# Design review: a minibinder against RPABC3

The target is RPABC3, a subunit shared by RNA polymerases I, II and III: MAGILFEDIFDVKDIDPEGKKFDRVSRLHCESESFKMDLILDVNIQIYPVDLGDKFRLVIASTLYEDGTLDDGEYNPTDDRPSRADQFEYVMYGKVYRIEGDETSTEAATRLSAYVSYGGLLMRLQGDANNLHGFEVDSRVYLLMKKLAF

The starting design is a 77-residue minibinder: SEEERERRLAEFKEALAEAARRGDFPPARVERLQRLIEGATPEQFRARAPQLIPQFTQEMMQTESGIRMYRALFPRQ

Predicted structure:
Amino acid sequence: MAGILFEDIFDVKDIDPEGKKFDRVSRLHCESESFKMDLILDVNIQIYPVDLGDKFRLVIASTLYEDGTLDDGEYNPTDDRPSRADQFEYVMYGKVYRIEGDETSTEAATRLSAYVSYGGLLMRLQGDANNLHGFEVDSRVYLLMKKLAF
Amino acid sequence: SEEERERRLAEFKEALAEAARRGDFPPARVERLQRLIEGATPEQFRARAPQLIPQFTQEMMQTESGIRMYRALFPRQ
């Protein structure tokens, strides 16, 4: 019960395929290495540069606390628990604003799309519904990224 | 290391002070960030990431001070 909603490794397949709208943000098109998940993700490339062919670990979590307790946004001066952020290089805070099914699919497994906004930066995470059960509209989530070394 | 944590806290404080002087952030945001780190040891600063990270907006991360503050929250920058 660690508060992790989703975790996978993604491969950057394309960057800004429709051109840039903003100088400091790139839209990544990524595919899961093992599970046929599709990811569209806006990233602040001034903070976190990304290149074609990069691989990264992605975690979506409901809390940064490793014990899974929710953060409520209030200051707690006695709290010294470790944070998940210590293990990652890039973290965004956002809100799930849309979840939709892919009813056009004729395959056996239901596909879902989860949409998250990180202060205006988009994530669309799409794939097998079994991998997306933890997402709820209007819930708040953290995105955590770490590039993998080759 | 303890020395690295000390440097990160010092850099965060310096960048926050610079942001305040330049007017890079809304005053209420500066005050909130100051309260979150007031009196914090380097270890407490590290542990405050869950309260600090949500305070960073896209506008803040367009500034040099904001980027310096944000990077100080993570050990591997």

The site has a largely hydrophobic core made of target I47, V91, Y93, L121 and Y142. Target F22 and R24 lie on one flank, and on the other is a long, acidic loop that includes target Y65 and Y75. The binder meets this surface mainly with helices 3, 4 and 5.

All structures and outcomes here are computed rather than measured, so real binding may differ. Each trial mutates the best design so far, called the reference, and is compared with it.

## 1. R71→M

Binder R71, in helix 5, only grazes target Q46 and I47. Should it become methionine, recognition of the target is predicted to deteriorate. The variant cannot be placed reliably on the target, so no contacts are available to explain the loss. The starting design remains the reference.

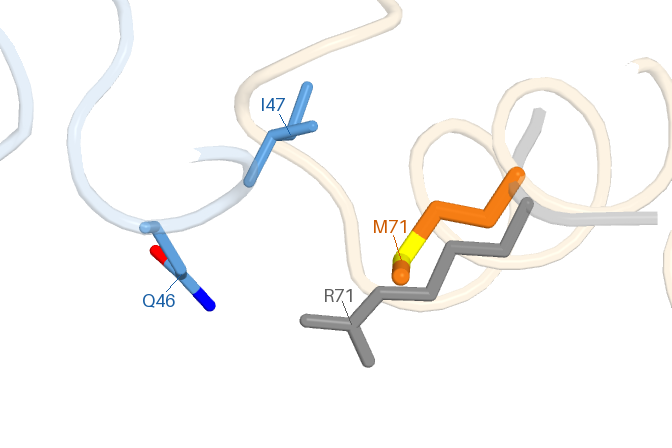
R71→M beside target Q46 and I47, with the old side chain in gray, the new one in orange and target residues in blue. Dashes in these pictures mark polar contacts in a single prediction; the description keeps to bonds found in a majority of the models.

## 2. A47→S/Q58→N

Binder A47 in helix 3 rests on target D80, and Q58 in helix 4 on target L121. The variant's affinity is estimated to be higher than that of the reference, and both mutations are carried forward.

S47 hydrogen-bonds to target Y75, while N58 keeps the L121 contact and forms a backbone-to-backbone hydrogen bond with target G119. Binder P50 gains a backbone hydrogen bond to target Y142, and binder Q51 settles against target E74 and Y75 as binder L36 leaves Y75. The added hydrogen bonds probably help, though neither mutation can be credited alone.

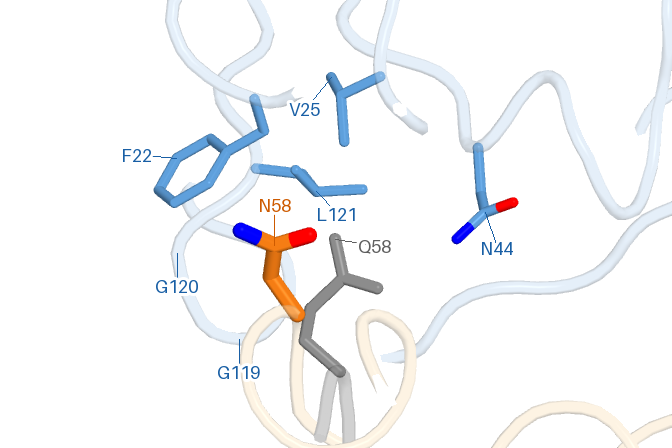
Q58→N with target F22, V25, G119 and L121.

## 3. T57→D

Binder T57, in the loop before helix 4, makes only slight contact with target G119. If you put aspartate here, predicted binding goes up, and D57 joins the reference. The new residue packs against G119. A closer fit may be responsible, or aspartate may stabilize the start of helix 4, as it often does at helix N-termini.

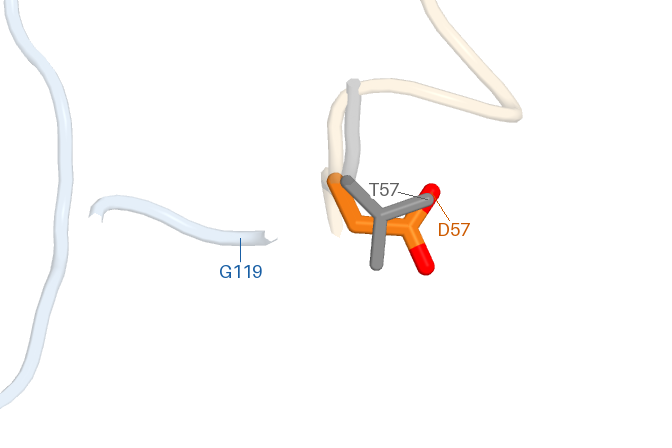
T57→D next to target G119.

## 4. I53→V/M61→A

Binder I53 in helix 3 lies against target V91, and M61 in helix 4 against target I47. The pair appears highly detrimental to modelled binding and is dropped. No dependable binding arrangement emerges. Both mutations shorten hydrophobic side chains, which probably leaves the core underfilled, but their shares of the loss cannot be separated.

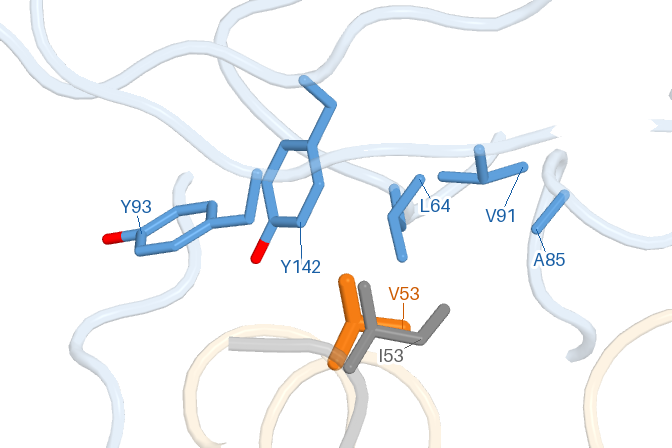
I53→V among target L64, V91, Y93 and Y142.

## 5. I67→Y

Binder I67, in helix 5, sits against target Q46 and I47. Should tyrosine replace it, recognition is expected to weaken, so I67 stays. Y67 keeps only the I47 contact, and binder R71 loses a hydrogen bond that it makes to the target Q46 backbone in the reference. The ring probably fits this spot less well than a compact, branched side chain.

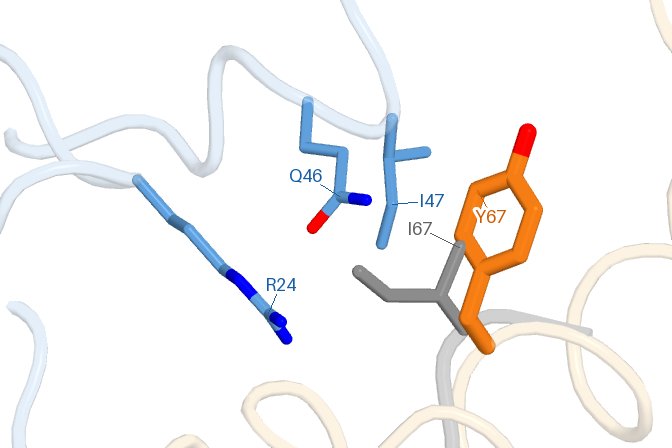
I67→Y with target R24, Q46 and I47.

## 6. R46→K/Y70→F

Binder R46 in helix 3 forms a salt bridge with target D86. Binder Y70 in helix 5 leans on target I47 and hydrogen-bonds to the target V91 backbone. Estimated affinity falls below that of the reference, and neither mutation is kept.

K46 preserves the salt bridge and F70 the packing, but phenylalanine has no hydroxyl to offer V91. That missing bond is a plausible cause, although the lysine may contribute.

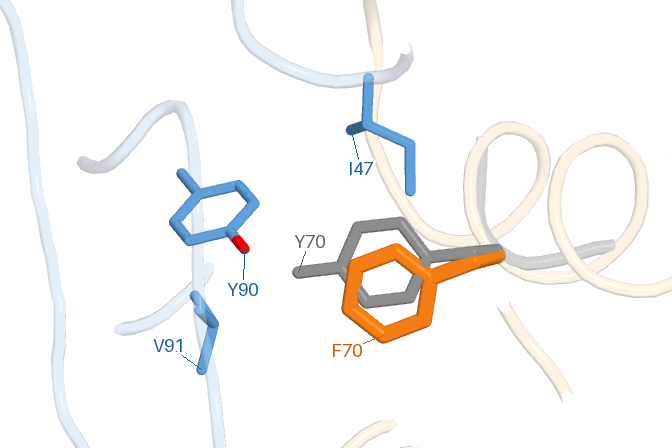
Y70→F near target I47, Y90 and V91.

## 7. P54→R

Binder P54, in helix 3, rests against target Y93 and Y142. If you make it arginine, predicted binding rises sharply, and this variant becomes the reference.

R54 forms a salt bridge with target D71, hydrogen-bonds to the D71 backbone and to Y142, and packs against target D72 and Y93. Binder P50 and F74 gain contacts with target D71 and A85, respectively. Some contacts go, including binder Q51's hydrogen bond to target Y65 and binder I53's packing against target V91. Arginine likely suits this position because it can stretch past the aromatic rings and bring a positive charge to the acidic loop. Removing a proline may also relax the helix.

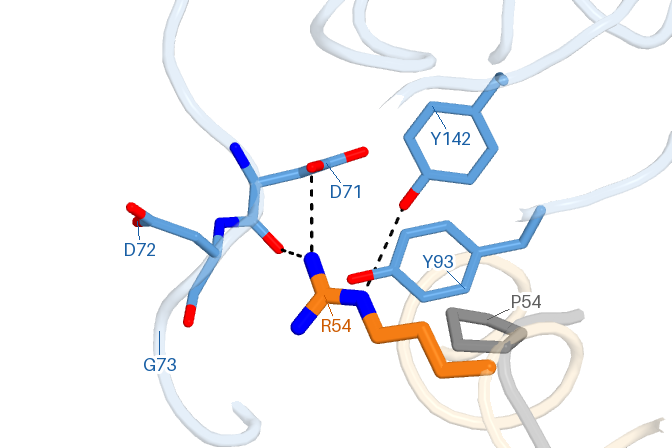
P54→R with target D71, D72, Y93 and Y142.

## 8. Q51→E

Binder Q51, in helix 3, now just brushes target Y65, D71, G73, E74 and Y75. Glutamate appears harmful to computed binding, so the reference stands. E51 retains only a faint contact with G73. Its negative charge is probably repelled by target D71 and E74.

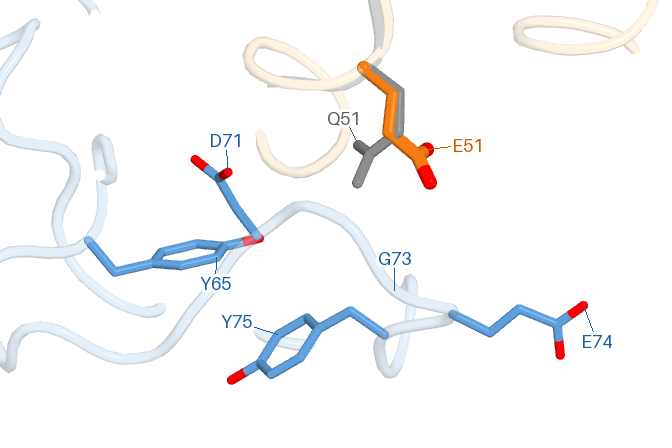
Q51→E beside target Y65, D71, G73, E74 and Y75.

## 9. R48→H

Binder R48, in helix 3, lies against target Y75. Should histidine take its place, recognition is predicted to decline, and R48 is retained.

H48 still touches Y75, adds target N76 and D79, and hydrogen-bonds to the N76 backbone. Binder I53 and R54 also gain packing, but binder P50 comes away from target L64, Y65 and D71. That shift, or the loss of positive charge beside an acidic loop, may outweigh the new contacts.

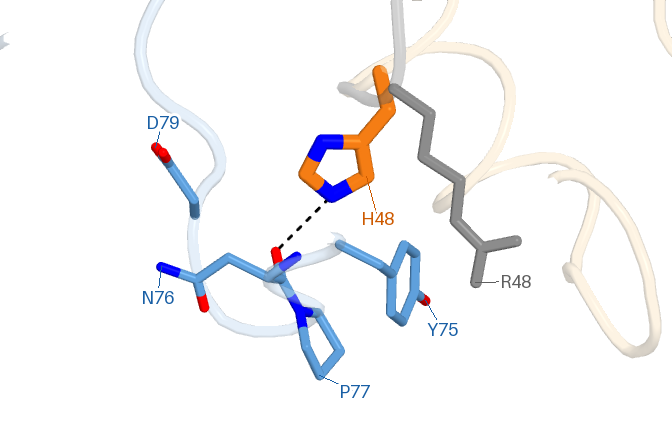
R48→H with target Y75, N76, P77 and D79.

## 10. E64→W

Binder E64, in helix 5, makes a salt bridge with target R24. The tryptophan variant's affinity is estimated to be far below that of the reference, and it is set aside. W64 scarcely reaches target R24 and Q46. Binder I67 gains contact with R24, but binder T63 loses its backbone hydrogen bond to it, and binder R71 leaves target I47. The charge pair likely holds this flank together in a way a bulky neutral ring cannot.

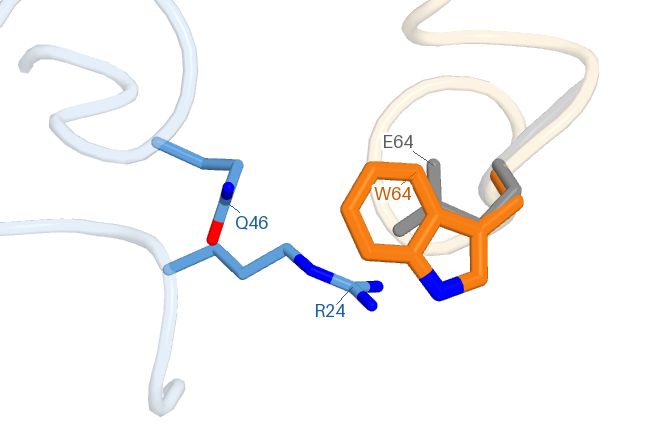
E64→W near target R24 and Q46.

## 11. I67→H

Binder I67 contacts target Q46 and I47 from helix 5. If you substitute histidine, modelled binding goes down, leaving the reference unchanged. H67 keeps both contacts, yet the hydrogen bonds from binder T63 to target R24 and from binder R71 to target Q46 disappear. As with tyrosine, a differently shaped, more polar residue seems to unsettle its neighbours.

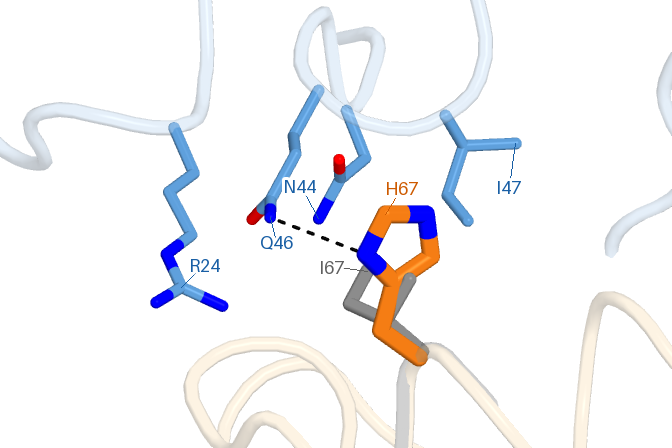
I67→H among target R24, N44, Q46 and I47.

## 12. R48→M/R76→F

Binder R48 rests on target Y75, while R76, in the binder's tail, skims target I47 and Y48. Together the mutations appear detrimental to predicted binding, and neither is adopted.

M48 stays on Y75, and F76 moves onto target F88, E89 and Y90. Binder Q51 gains packing, but binder P50 loses target Y65 and D71, and binder R54 loses target D72. The result fits a preference for arginine at position 48 without isolating it.

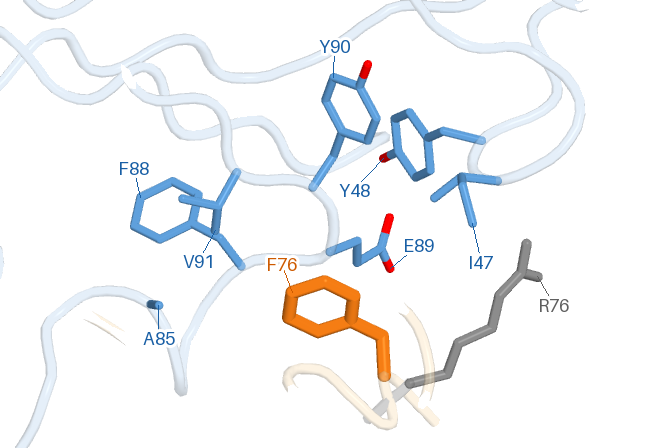
R76→F with target I47, Y48, F88, E89 and Y90.

## 13. N58→D

Binder N58, in helix 4, shares a backbone hydrogen bond with target G119 and touches target L121. Should it become aspartate, recognition is expected to deteriorate severely, so N58 remains.

D58 keeps both interactions, but binder P50, Q62 and T63 lose their links to target Y65, F22 and R24, respectively. Since the shape hardly changes, the likely cost is placing a charge in largely nonpolar surroundings, directly beside binder D57.

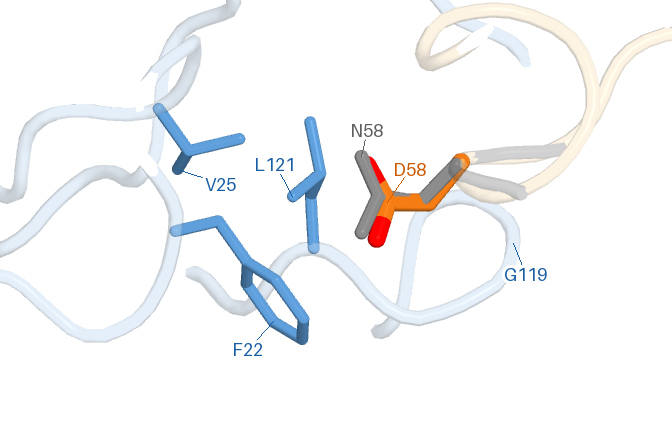
N58→D beside target F22, V25, G119 and L121.

## 14. Q62→E

Binder Q62, in helix 4, packs against target F22 and hydrogen-bonds through its backbone to target R24. The variant's estimated affinity is lower than that of the reference, which keeps Q62. E62 makes the same contacts, so these do not explain the drop. A charged group may be harder to strip of water next to F22.

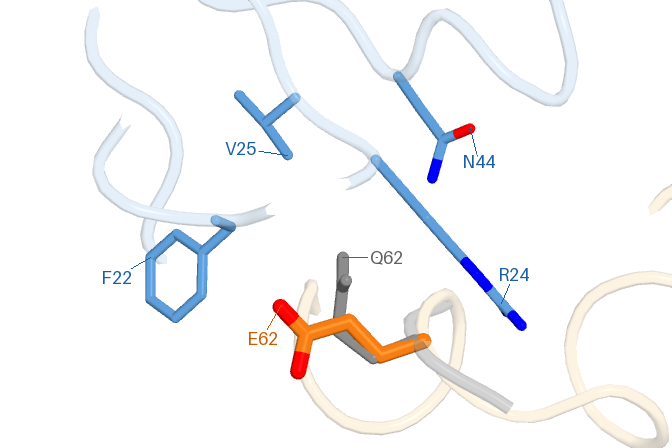
Q62→E with target F22, R24, V25 and N44.

## 15. Y70→G/F74→P

Binder Y70 touches target I47 and bonds to the target V91 backbone. Binder F74, in the loop after helix 5, covers target A85 and V91. If you make both mutations, predicted binding drops steeply, and the reference holds.

The modelled complex is too uncertain for its contacts to be read. Losing both rings probably removes important packing, and glycine and proline may also disrupt the end of the helix. Neither mutation can be singled out.

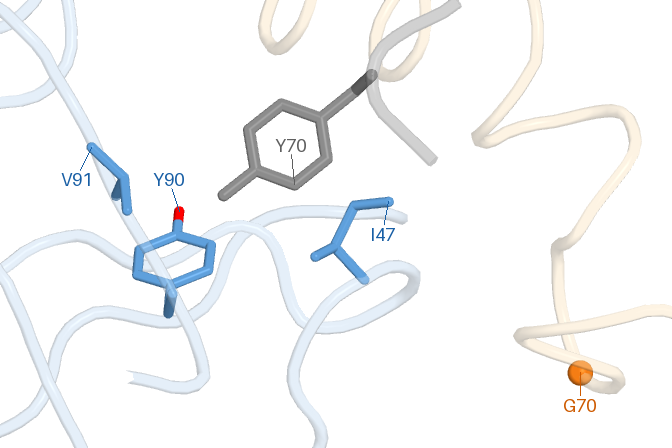
Y70→G, with the variant laid onto the earlier design's pose, near target I47, Y90 and V91.

## 16. E64→D/Y70→R

In helix 5, binder E64 pairs with target R24, and binder Y70 engages target I47 and the V91 backbone. The combination appears unfavorable for computed binding and is not kept.

D64 and R70 reproduce those interactions. Elsewhere, binder R54 trades packing against target D72 for target Y142, and binder R76 comes close to the like-charged target K147. That repulsion, the shorter acid or the missing ring could each contribute.

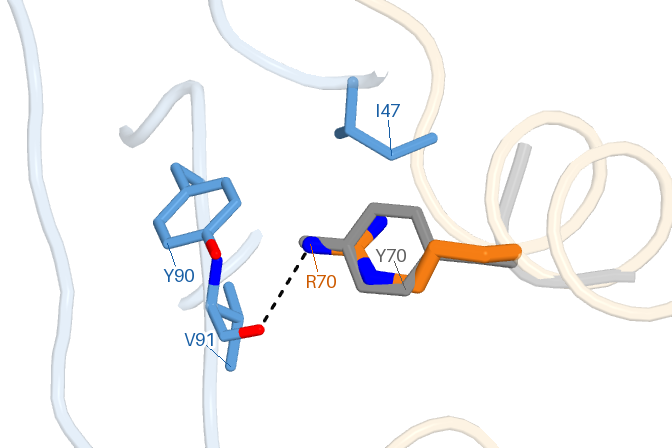
Y70→R beside target I47, Y90 and V91.

## 17. Q62→R

Binder Q62 lies on target F22, with its backbone bonded to target R24. Should arginine replace it, recognition is predicted to worsen greatly, so glutamine stays. R62 maintains both contacts, but binder T63 loses its backbone bond to R24. Repulsion from R24 is plausible, and since glutamate also fares poorly, the position seems to prefer a neutral residue.

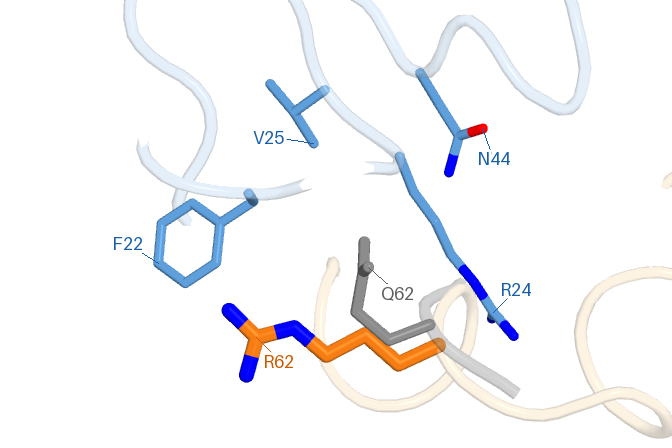
Q62→R among target F22, R24, V25 and N44.

## 18. I67→Q

Binder I67 presents a nonpolar surface to target Q46 and I47. With glutamine there, affinity is estimated to be lower than that of the reference, and the mutation is dropped. Q67 hydrogen-bonds to Q46 and still touches I47, but binder Q62 leaves target F22 and binder T63 loses its bond to target R24. Tyrosine, histidine and glutamine all cost neighbouring contacts, suggesting that isoleucine helps seat this part of the binder.

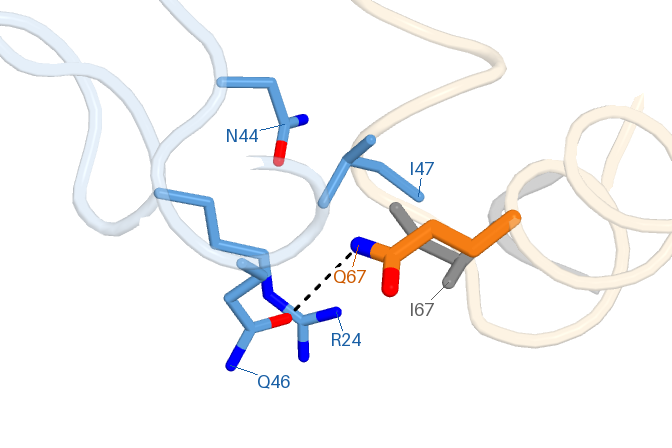
I67→Q with target R24, N44, Q46 and I47.

## The final design

The best design is the reference established in trial 7. It carries A47→S/P54→R/T57→D/Q58→N, has a confidently modelled interface, and is predicted to bind far better than the starting design.

Its sequence is: SEEERERRLAEFKEALAEAARRGDFPPARVERLQRLIEGATPEQFRSRAPQLIRQFDNEMMQTESGIRMYRALFPRQ

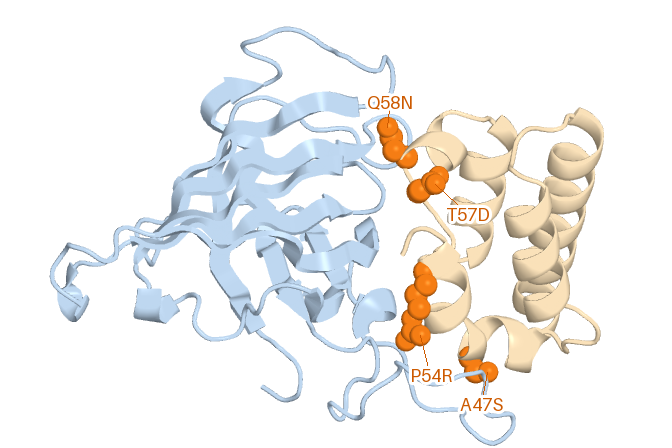
The whole final complex, with the target in pale blue, the binder in pale orange and side chains that differ from the start as orange spheres.

## What this target wants from a binder

At the acidic loop, the predictions favor positive charge. Binder R54, which reaches target D71 across Y93 and Y142, gives the largest predicted gain. Arginine is also preferred at binder position 48, against target Y75, with binder P50 seated on target L64, Y65 and D71.

Across the core, they favor keeping the hydrophobic side chains of binder I53, M61, I67, Y70 and F74, including the tyrosine hydroxyl that bonds to target V91. Of these, only I67 is tested alone. Near target G119 and L121, the short polar residues D57 and N58 suit the binder, though N58 arrives together with S47. Around target F22, R24 and Q46, the favored binder residues are a neutral Q62, an acidic E64 and a long, basic R71.

The predictions argue against acids at binder positions 51 and 58, either charge at 62, tryptophan at 64, rings or polar groups at 67, and trimming the core. They also caution against judging a mutation by its own contacts, since a new local bond can come with losses elsewhere in the interface.